# Tuning a minibinder against a universal stress protein

The target is a universal stress protein from Comamonadaceae, possibly a single domain of it. All structures and binding changes described here are predictions of a computational model, not experimental observations.

Target sequence: MYKKILVAVDGSDVSNAALDYAIKLASTVYATLRLVHVLEGPSHLPGDDRRRSLAQTYVDALRQESDRVLFEASVRARRAGVEVECMLAESDTERAGHAIVTQAKLCNADLIVVGTHGRRGLHRVLMGSDAEYVVRHAKPHVMVIRNGALTPSA

Starting design, 92 residues: MIKVDSPEEAFIEVIIAFLKPDPKELVEILKDPEGIEEAVKKHLAELVDKDGLSPEDLEFLLKAAKQVAKNPNFDKEKLIKLFKDKLKELEQ

The two are predicted to dock like this:
């Protein structure tokens, strides 16, 4: 029986499908959800005043987008009556897959739910490198969710 | 003084300020949002003089390009529209 389910969210269609599945599962088994969004982006700013100001503006815009992704995901889970914890993990030097595994360990998750990859067309791999990393390195069970929209159709 | 409403707008301003591309180079960098990371790397490799770019500038730029290329929330149509508007400004 799962008690704490970690879900990686990034706002993509496949990520939202993973979230919906995790919400249904958590509601059924009375588990708590831990929603994690990994912001992979520069955190070290340039030294030049003009470039530093523009870089800060870009970083702020990314954080605002990330906060929105987490907030919207939390609203969906709470509307289903599921207890939710949120975490924005900023990762300058680590890939998102590594951050997800680290967060699962820190919160003692017994299931990790991830999408196969982000929003990509027919000429992308079927499983992103971050999902592959999580499957290879996580100790708890891992559930990988495919979005039918990513399945090739002629 | 530049106020931006989105990561897309901010990214275009970063490209212009860091790489100072002419209009033809800007087209090459931004024409394919999915290929932006490789286009930025190619542009950097072809630069004869990188005097104005510190190691921190290069690291930030490459990480930003990587983020844009993989960000599922990045609106490609908005990026293309903003790029066309900016190109018109540069050609004046």
């Amino acid at each position: 029986m799962y008690k704490k389910i970690l879900v990686a969210v990034d706002g993509s269609d496949v990520s939202n499908a993973a979230l919906d599945y995790a919400i249904k599962l958590a509601s059924t088994v009375y588990a708590t959800l831990r929603l994690v969004h990994v912001l992979e982006g520069p955190s070290h700013l340039p030294g030049d005043d003009r470039r530093r100001s523009l870089a800060q503006t870009y970083v702020d815009a990314l954080r605002q987008e990330s906060d929105r992704v987490l907030f919207e995901a939390s609203v969906r889970a709470r509307r289903a009556g599921v207890e939710v914890e949120c975490m924005l993990a900023e990762s300058d030097t680590e890939r998102a897959g590594h951050a997800i595994v680290t967060q699962a360990k820190l919160c003692n998750a017994d299931l990790i739910v991830v999408g196969t990859h982000g929003r990509r067309g027919l000429h992308r791999v079927l499983m992103g490198s971050d999902a592959e990393y999580v499957v290879r390195h996580a100790k708890p069970h891992v559930m990988v969710i495919r979005n039918g929209a990513l399945t090739p159709s002629a | 003084m530049i106020k931006v409403d989105s990561p897309e707008e901010a990214f275009i301003e970063v490209i212009i300020a860091f790489l100072k591309p002419d209009p033809k180079e800007l087209v090459e960098i931004l024409k394919d949002p999915e290929g932006i990371e490789e286009a930025v790397k190619k542009h950097l490799a072809e630069l004869v003089d990188k005097d104005g770019l510190s190691p921190e500038d290069l690291e930030f730029l490459l990480k930003a390009a990587k983020q844009v290329a993989k960000n599922p929330n990045f609106d490609k149509e908005k990026l293309i529209k903003l790029f066309k508007d900016k190109l018109k400004e540069l050609e004046q």

The binder lays its first and fourth helices against a target helix running from R50 to V69 and the loop before it. Binder P7, A10, F11, V14, F18 and F60 meet a largely nonpolar surface that includes target P46, L54, Y58 and A61. Binder D57 and K70 form salt bridges with target R51 and E40, respectively. Each step makes substitutions in the incumbent, the best design so far, and is compared with it.

## Step 1: F18L and L53D

Together, F18L and L53D are predicted to be very harmful. Binder F18 rests against target P46 and R51, while binder L53 only grazes R51. The variant has no reliable placement on the target. Losing the aromatic ring or adding a charge could each be responsible.

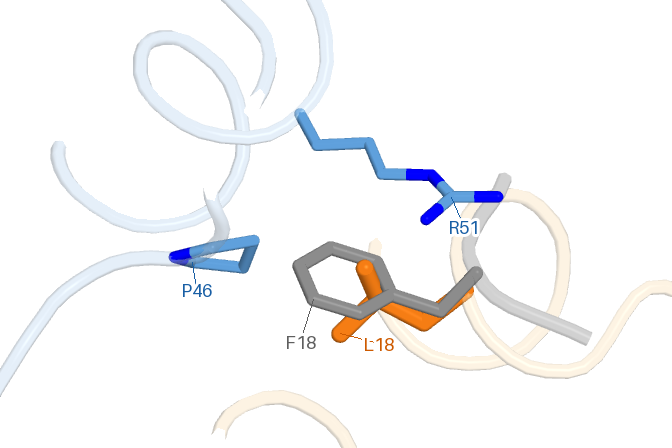
F18L near target P46 and R51, with the old side chain gray, the new one orange and target residues blue. The close-ups each come from a single predicted structure, whose polar contacts are dashed; a bond that most other predictions lack is treated as absent in the text.

## Step 2: A64K and Q67E

The pair A64K and Q67E is predicted to be severely damaging. Binder A64 sits against target Y58, and binder Q67 against target L62. The model cannot place the variant with confidence, perhaps because charged side chains fit poorly against these nonpolar groups.

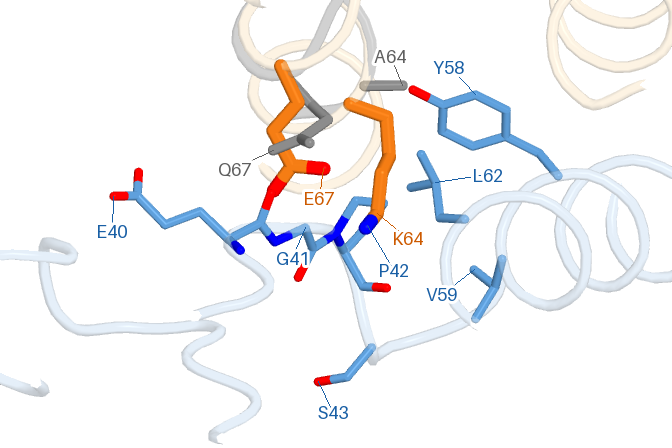
Q67E and A64K, laid onto the earlier pose, near target E40, Y58 and L62.

## Step 3: K66R

K66R is predicted to be harmless but no improvement, so the starting design stays. Neither lysine nor arginine keeps a steady target contact from this position in the binder's fourth helix, and the positive charge is unchanged.

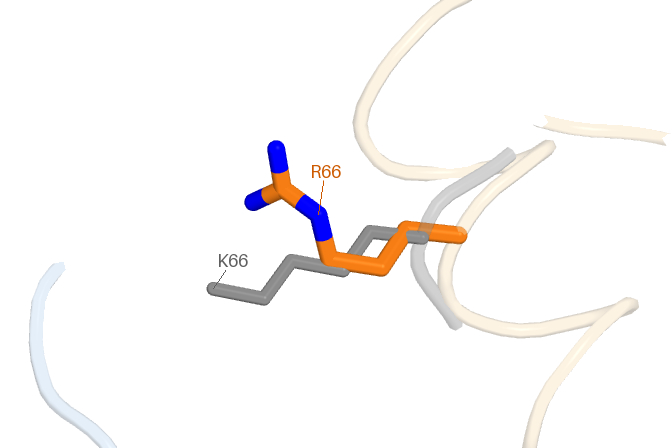
K66R, with no target residue close enough to draw.

## Step 4: F18L and N71S

Combining F18L with N71S is predicted to be highly harmful. The substitutions remove the binder's ring beside target P46 and R51 and the amide that hydrogen-bonds to target E65, and no dependable pose remains. F18L is shared with step 1, which casts suspicion on it without isolating it.

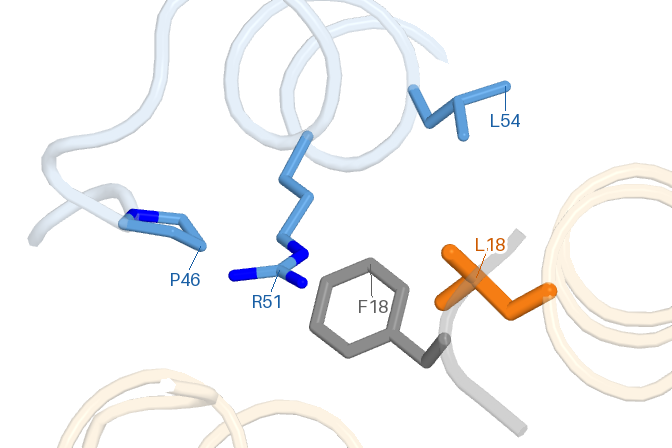
F18L beside target P46, R51 and L54.

## Step 5: P7L

P7L is predicted to be helpful, and the variant becomes the incumbent. Proline, in the binder's first helix, meets only target A61, whereas leucine also reaches target Y58 and L62. Fuller coverage of this hydrophobic patch probably explains the gain. Elsewhere, binder V14 gains contact with target Y58 and binder E59 hydrogen-bonds to target S43, although binder A10 loses target T57.

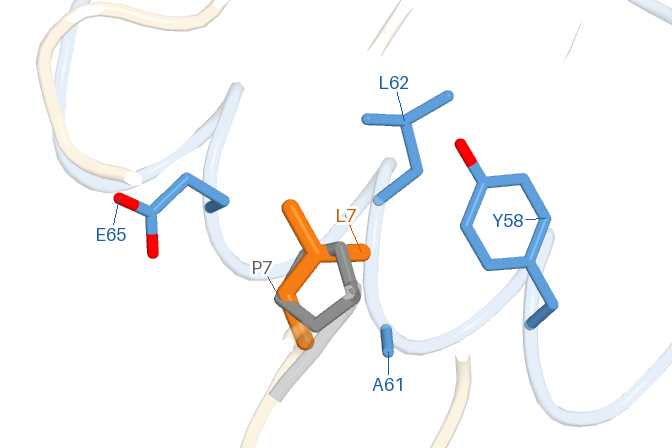
P7L among target Y58, A61, L62 and E65.

## Step 6: A10V, F18G, E59L and N73K

A10V, F18G, E59L and N73K are jointly predicted to be very damaging. The binder gains bulk against target Y58, loses its ring at position 18 and its hydrogen-bonding group facing target S43, and adds a charge near target E65 and V69. With no trustworthy pose, these effects cannot be separated.

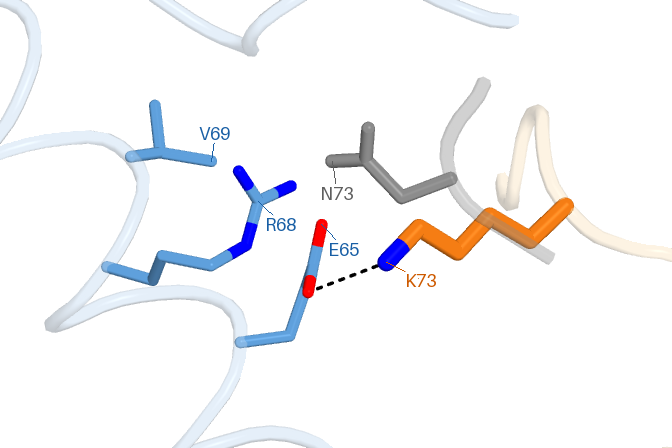
N73K near target E65, R68 and V69.

## Step 7: K20R and Q67P

K20R with Q67P is predicted to be harmful. Arginine keeps a positive binder charge next to target R51. In the incumbent, binder Q67 hydrogen-bonds to target Y58 and the backbone of target E40; proline merely rests on target L62. Proline may also distort the fourth helix, consistent with binder F60 losing target Y58 and V59.

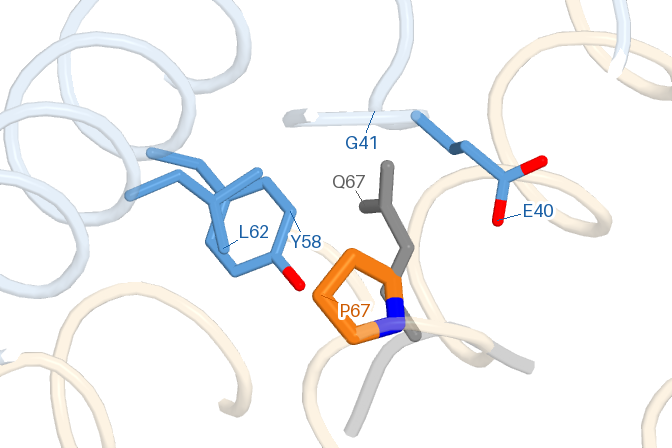
Q67P near target E40, G41, Y58 and L62.

## Step 8: L7W

On its own, L7W is predicted to be damaging. Tryptophan keeps target A61 and L62 but trades Y58 for E65, and binder V68 also loses target Y58. The large ring seems unable to settle where leucine does, so extra hydrophobic bulk is not enough.

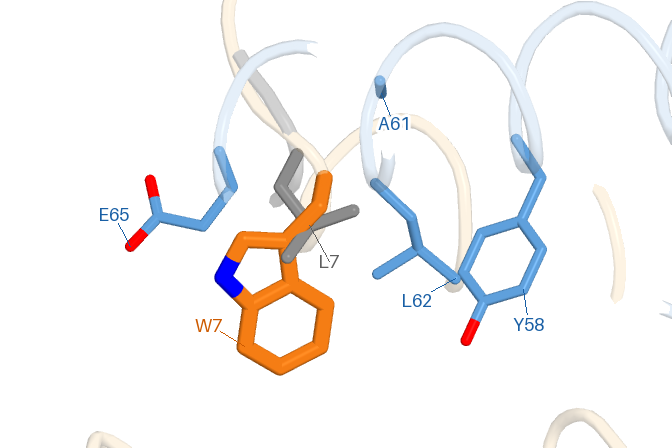
L7W beside target Y58, A61, L62 and E65.

## Step 9: E13V and N71Y

The substitutions E13V and N71Y are predicted to be harmful. Binder V13 meets target L54 more closely than glutamate does. Binder Y71 replaces a glancing contact with hydrogen bonds to target H37 and S66 and packing against target L62, E65 and V69. The contacts look richer and do not explain the result.

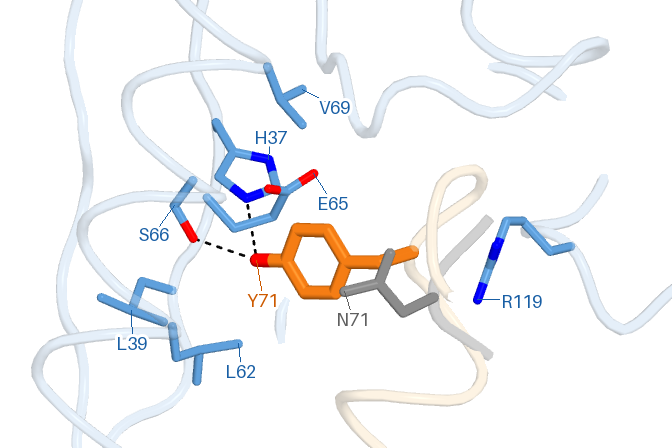
N71Y near target H37, L62, E65, S66 and V69.

## Step 10: L7M, A10F, F18L and E59F

Made together, L7M, A10F, F18L and E59F are predicted to be strongly damaging, leaving no credible pose. Phenylalanine may crowd target Y58 where binder A10 fits, but the binder's contacts at positions 7, 18 and 59 are all at stake too.

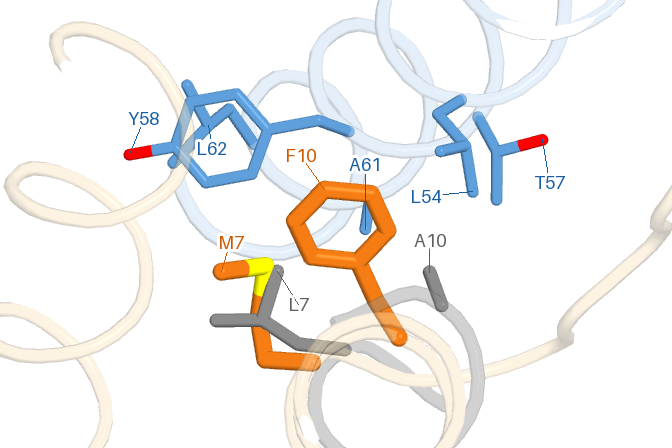
A10F and L7M near target L54, T57, Y58, A61 and L62.

## Step 11: F60L

F60L alone is predicted to be very harmful. Binder F60 nestles between target loop residues P42, L45 and P46 and target helix residues A55, Y58 and V59. With leucine, the model finds no convincing pose. Both side chains are hydrophobic, so the pocket probably needs the ring's size and flat shape.

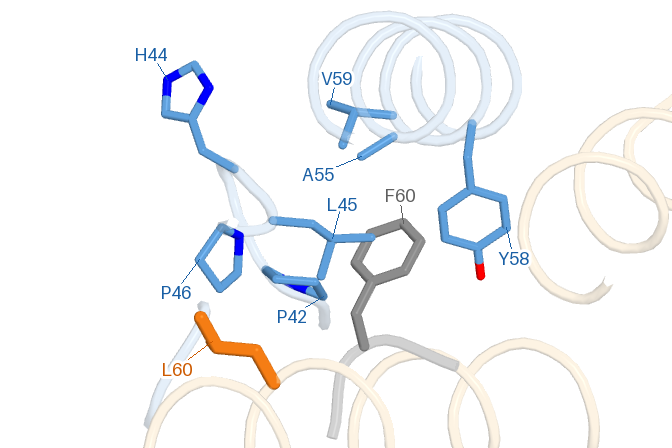
F60L among target P42, L45, P46, A55, Y58 and V59.

## Step 12: E59N

E59N is predicted to be tolerated, without displacing the incumbent. Binder E59 hydrogen-bonds to target S43, while the shorter asparagine has no lasting partner. That bond appears dispensable, though renewed contact between binder A10 and target T57 may offset its loss.

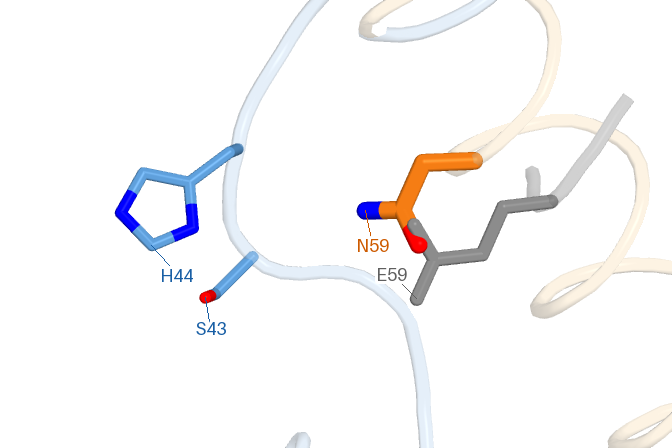
E59N near target S43 and H44.

## Step 13: A17G and K66R

A17G plus K66R is predicted to be advantageous, and both carry forward. Binder position 17 only skims target R51 and L54 either way, with glycine also brushing target R50. Binder R66 now forms a salt bridge with target E40, and binder A10 and V14 gain target T57 and L54, respectively. Removing a methyl group may let the first helix settle closer. K66R alone is neutral in step 3, before P7L, so the credit stays with the pair.

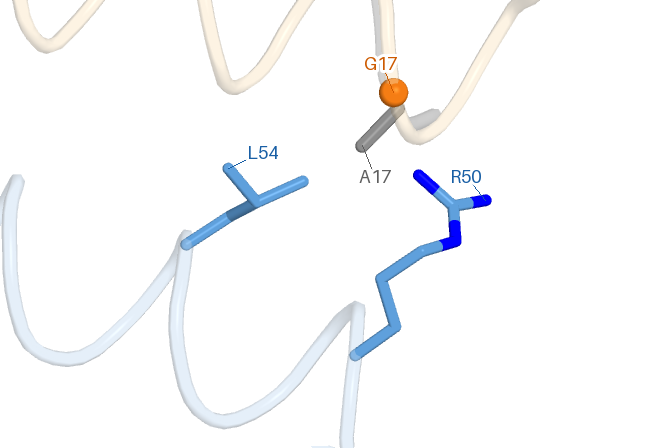
A17G near target R50 and L54.

## Step 14: L7P, F18A, F60E and N71H

The set L7P, F18A, F60E and N71H is predicted to be severely harmful, with no reliable pose. It undoes step 5, removes the ring at binder position 18 and alters the hydrogen-bond partner of target E65. It also puts a charge into the nonpolar pocket of binder F60, where even leucine fares badly.

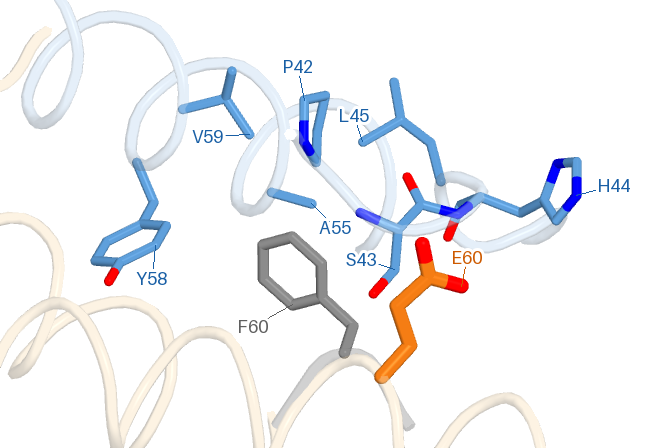
F60E, laid onto the earlier pose, near target P42, A55, Y58 and V59.

## Step 15: F18W, L53G, Q67L and P72E

F18W, L53G, Q67L and P72E are predicted to be highly damaging as a group, and the variant's placement is uncertain. Leucine cannot make the side-chain hydrogen bonds of binder Q67, and glutamate replaces a proline lying against target D10 and S12, inviting repulsion. The larger ring at binder position 18 and the more flexible loop at 53 may also contribute.

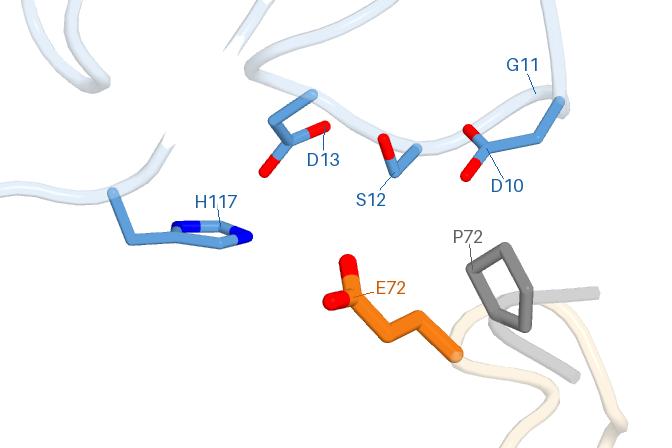
P72E, laid onto the earlier pose, near target D10, G11, S12 and D13.

## Step 16: M1E, H43F, L44I and E91Q

M1E, H43F, L44I and E91Q are together predicted to be helpful, giving a new incumbent. These binder positions, at the two ends and in the third helix, have no steady target contact before or after. An effect on the binder's own fold is possible, but the contacts offer no explanation.

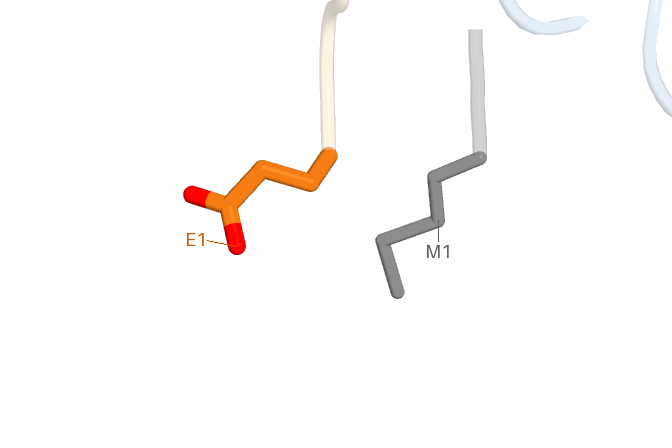
M1E, with the old binder laid onto the new pose and no target residue close enough to draw.

## Step 17: L7V, L53Y, D57Y and Q67N

L7V, L53Y, D57Y and Q67N are predicted to be very damaging in combination. Binder V7 and N67 both lose target Y58, and binder Y53 loosens the contact with target R51. Binder Y57 gives up the salt bridge to R51 for packing and a hydrogen bond to the target D48 backbone. Binder K63 also loses target E40. The new contacts apparently cannot repay these losses.

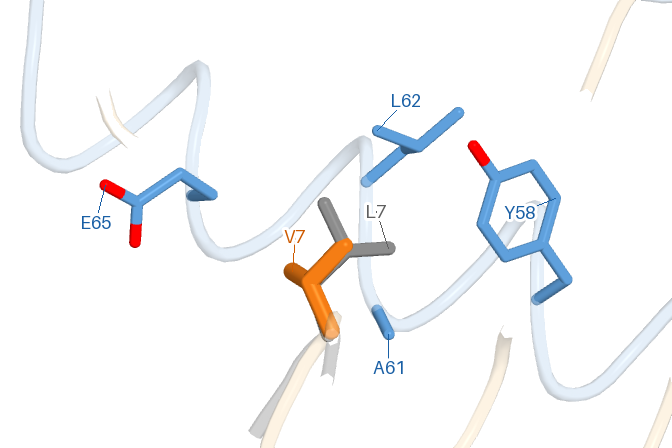
L7V near target Y58, A61, L62 and E65.

## Step 18: I2L, V4T, L7F and R66K

The combination I2L, V4T, L7F and R66K is predicted to be strongly harmful. Binder position 2 stays clear of the target, T4 loses target T57, and F7, like tryptophan and valine, trades target Y58 for E65. Binder K66 lacks arginine's salt bridges to target E40 and E94. Binder K70 picks up E40 as K63 loses it, seemingly too little compensation.

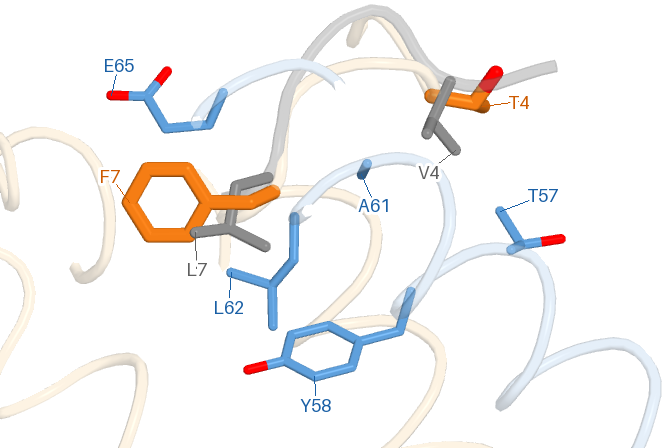
L7F and V4T near target T57, Y58, A61, L62 and E65.

## The final design

The best design comes from step 16 and carries M1E, P7L, A17G, H43F, L44I, K66R and E91Q. It is predicted to bind far better than the start, with a confidently modelled interface.

Final sequence: EIKVDSLEEAFIEVIIGFLKPDPKELVEILKDPEGIEEAVKKFIAELVDKDGLSPEDLEFLLKAARQVAKNPNFDKEKLIKLFKDKLKELQQ

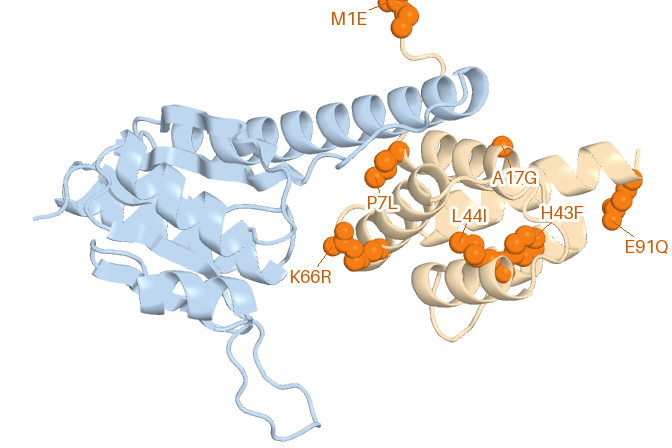
The final complex, with the target pale blue, the binder pale orange and side chains that differ from the start as orange spheres.

## What this target wants

The predictions favor a well-fitted hydrophobic core around target Y58. Single substitutions give the clearest evidence: phenylalanine at binder position 60 and leucine at 7. Binder A10, F11, V14 and A64 complete that surface. F18, against target P46, R51 and L54, looks worth keeping, though it is never changed alone.

Around the core, the modelled interface pairs binder D57 with target R51, binder K63 and R66 with target E40, and binder Q67 with target Y58 and the E40 backbone. Binder position 59 accepts asparagine.

The predictions disfavor shrinking binder F60 or putting a large ring at position 7. Less certainly, they discourage charges at 64 or 67, proline at 67, and trading polar pairings for bulk.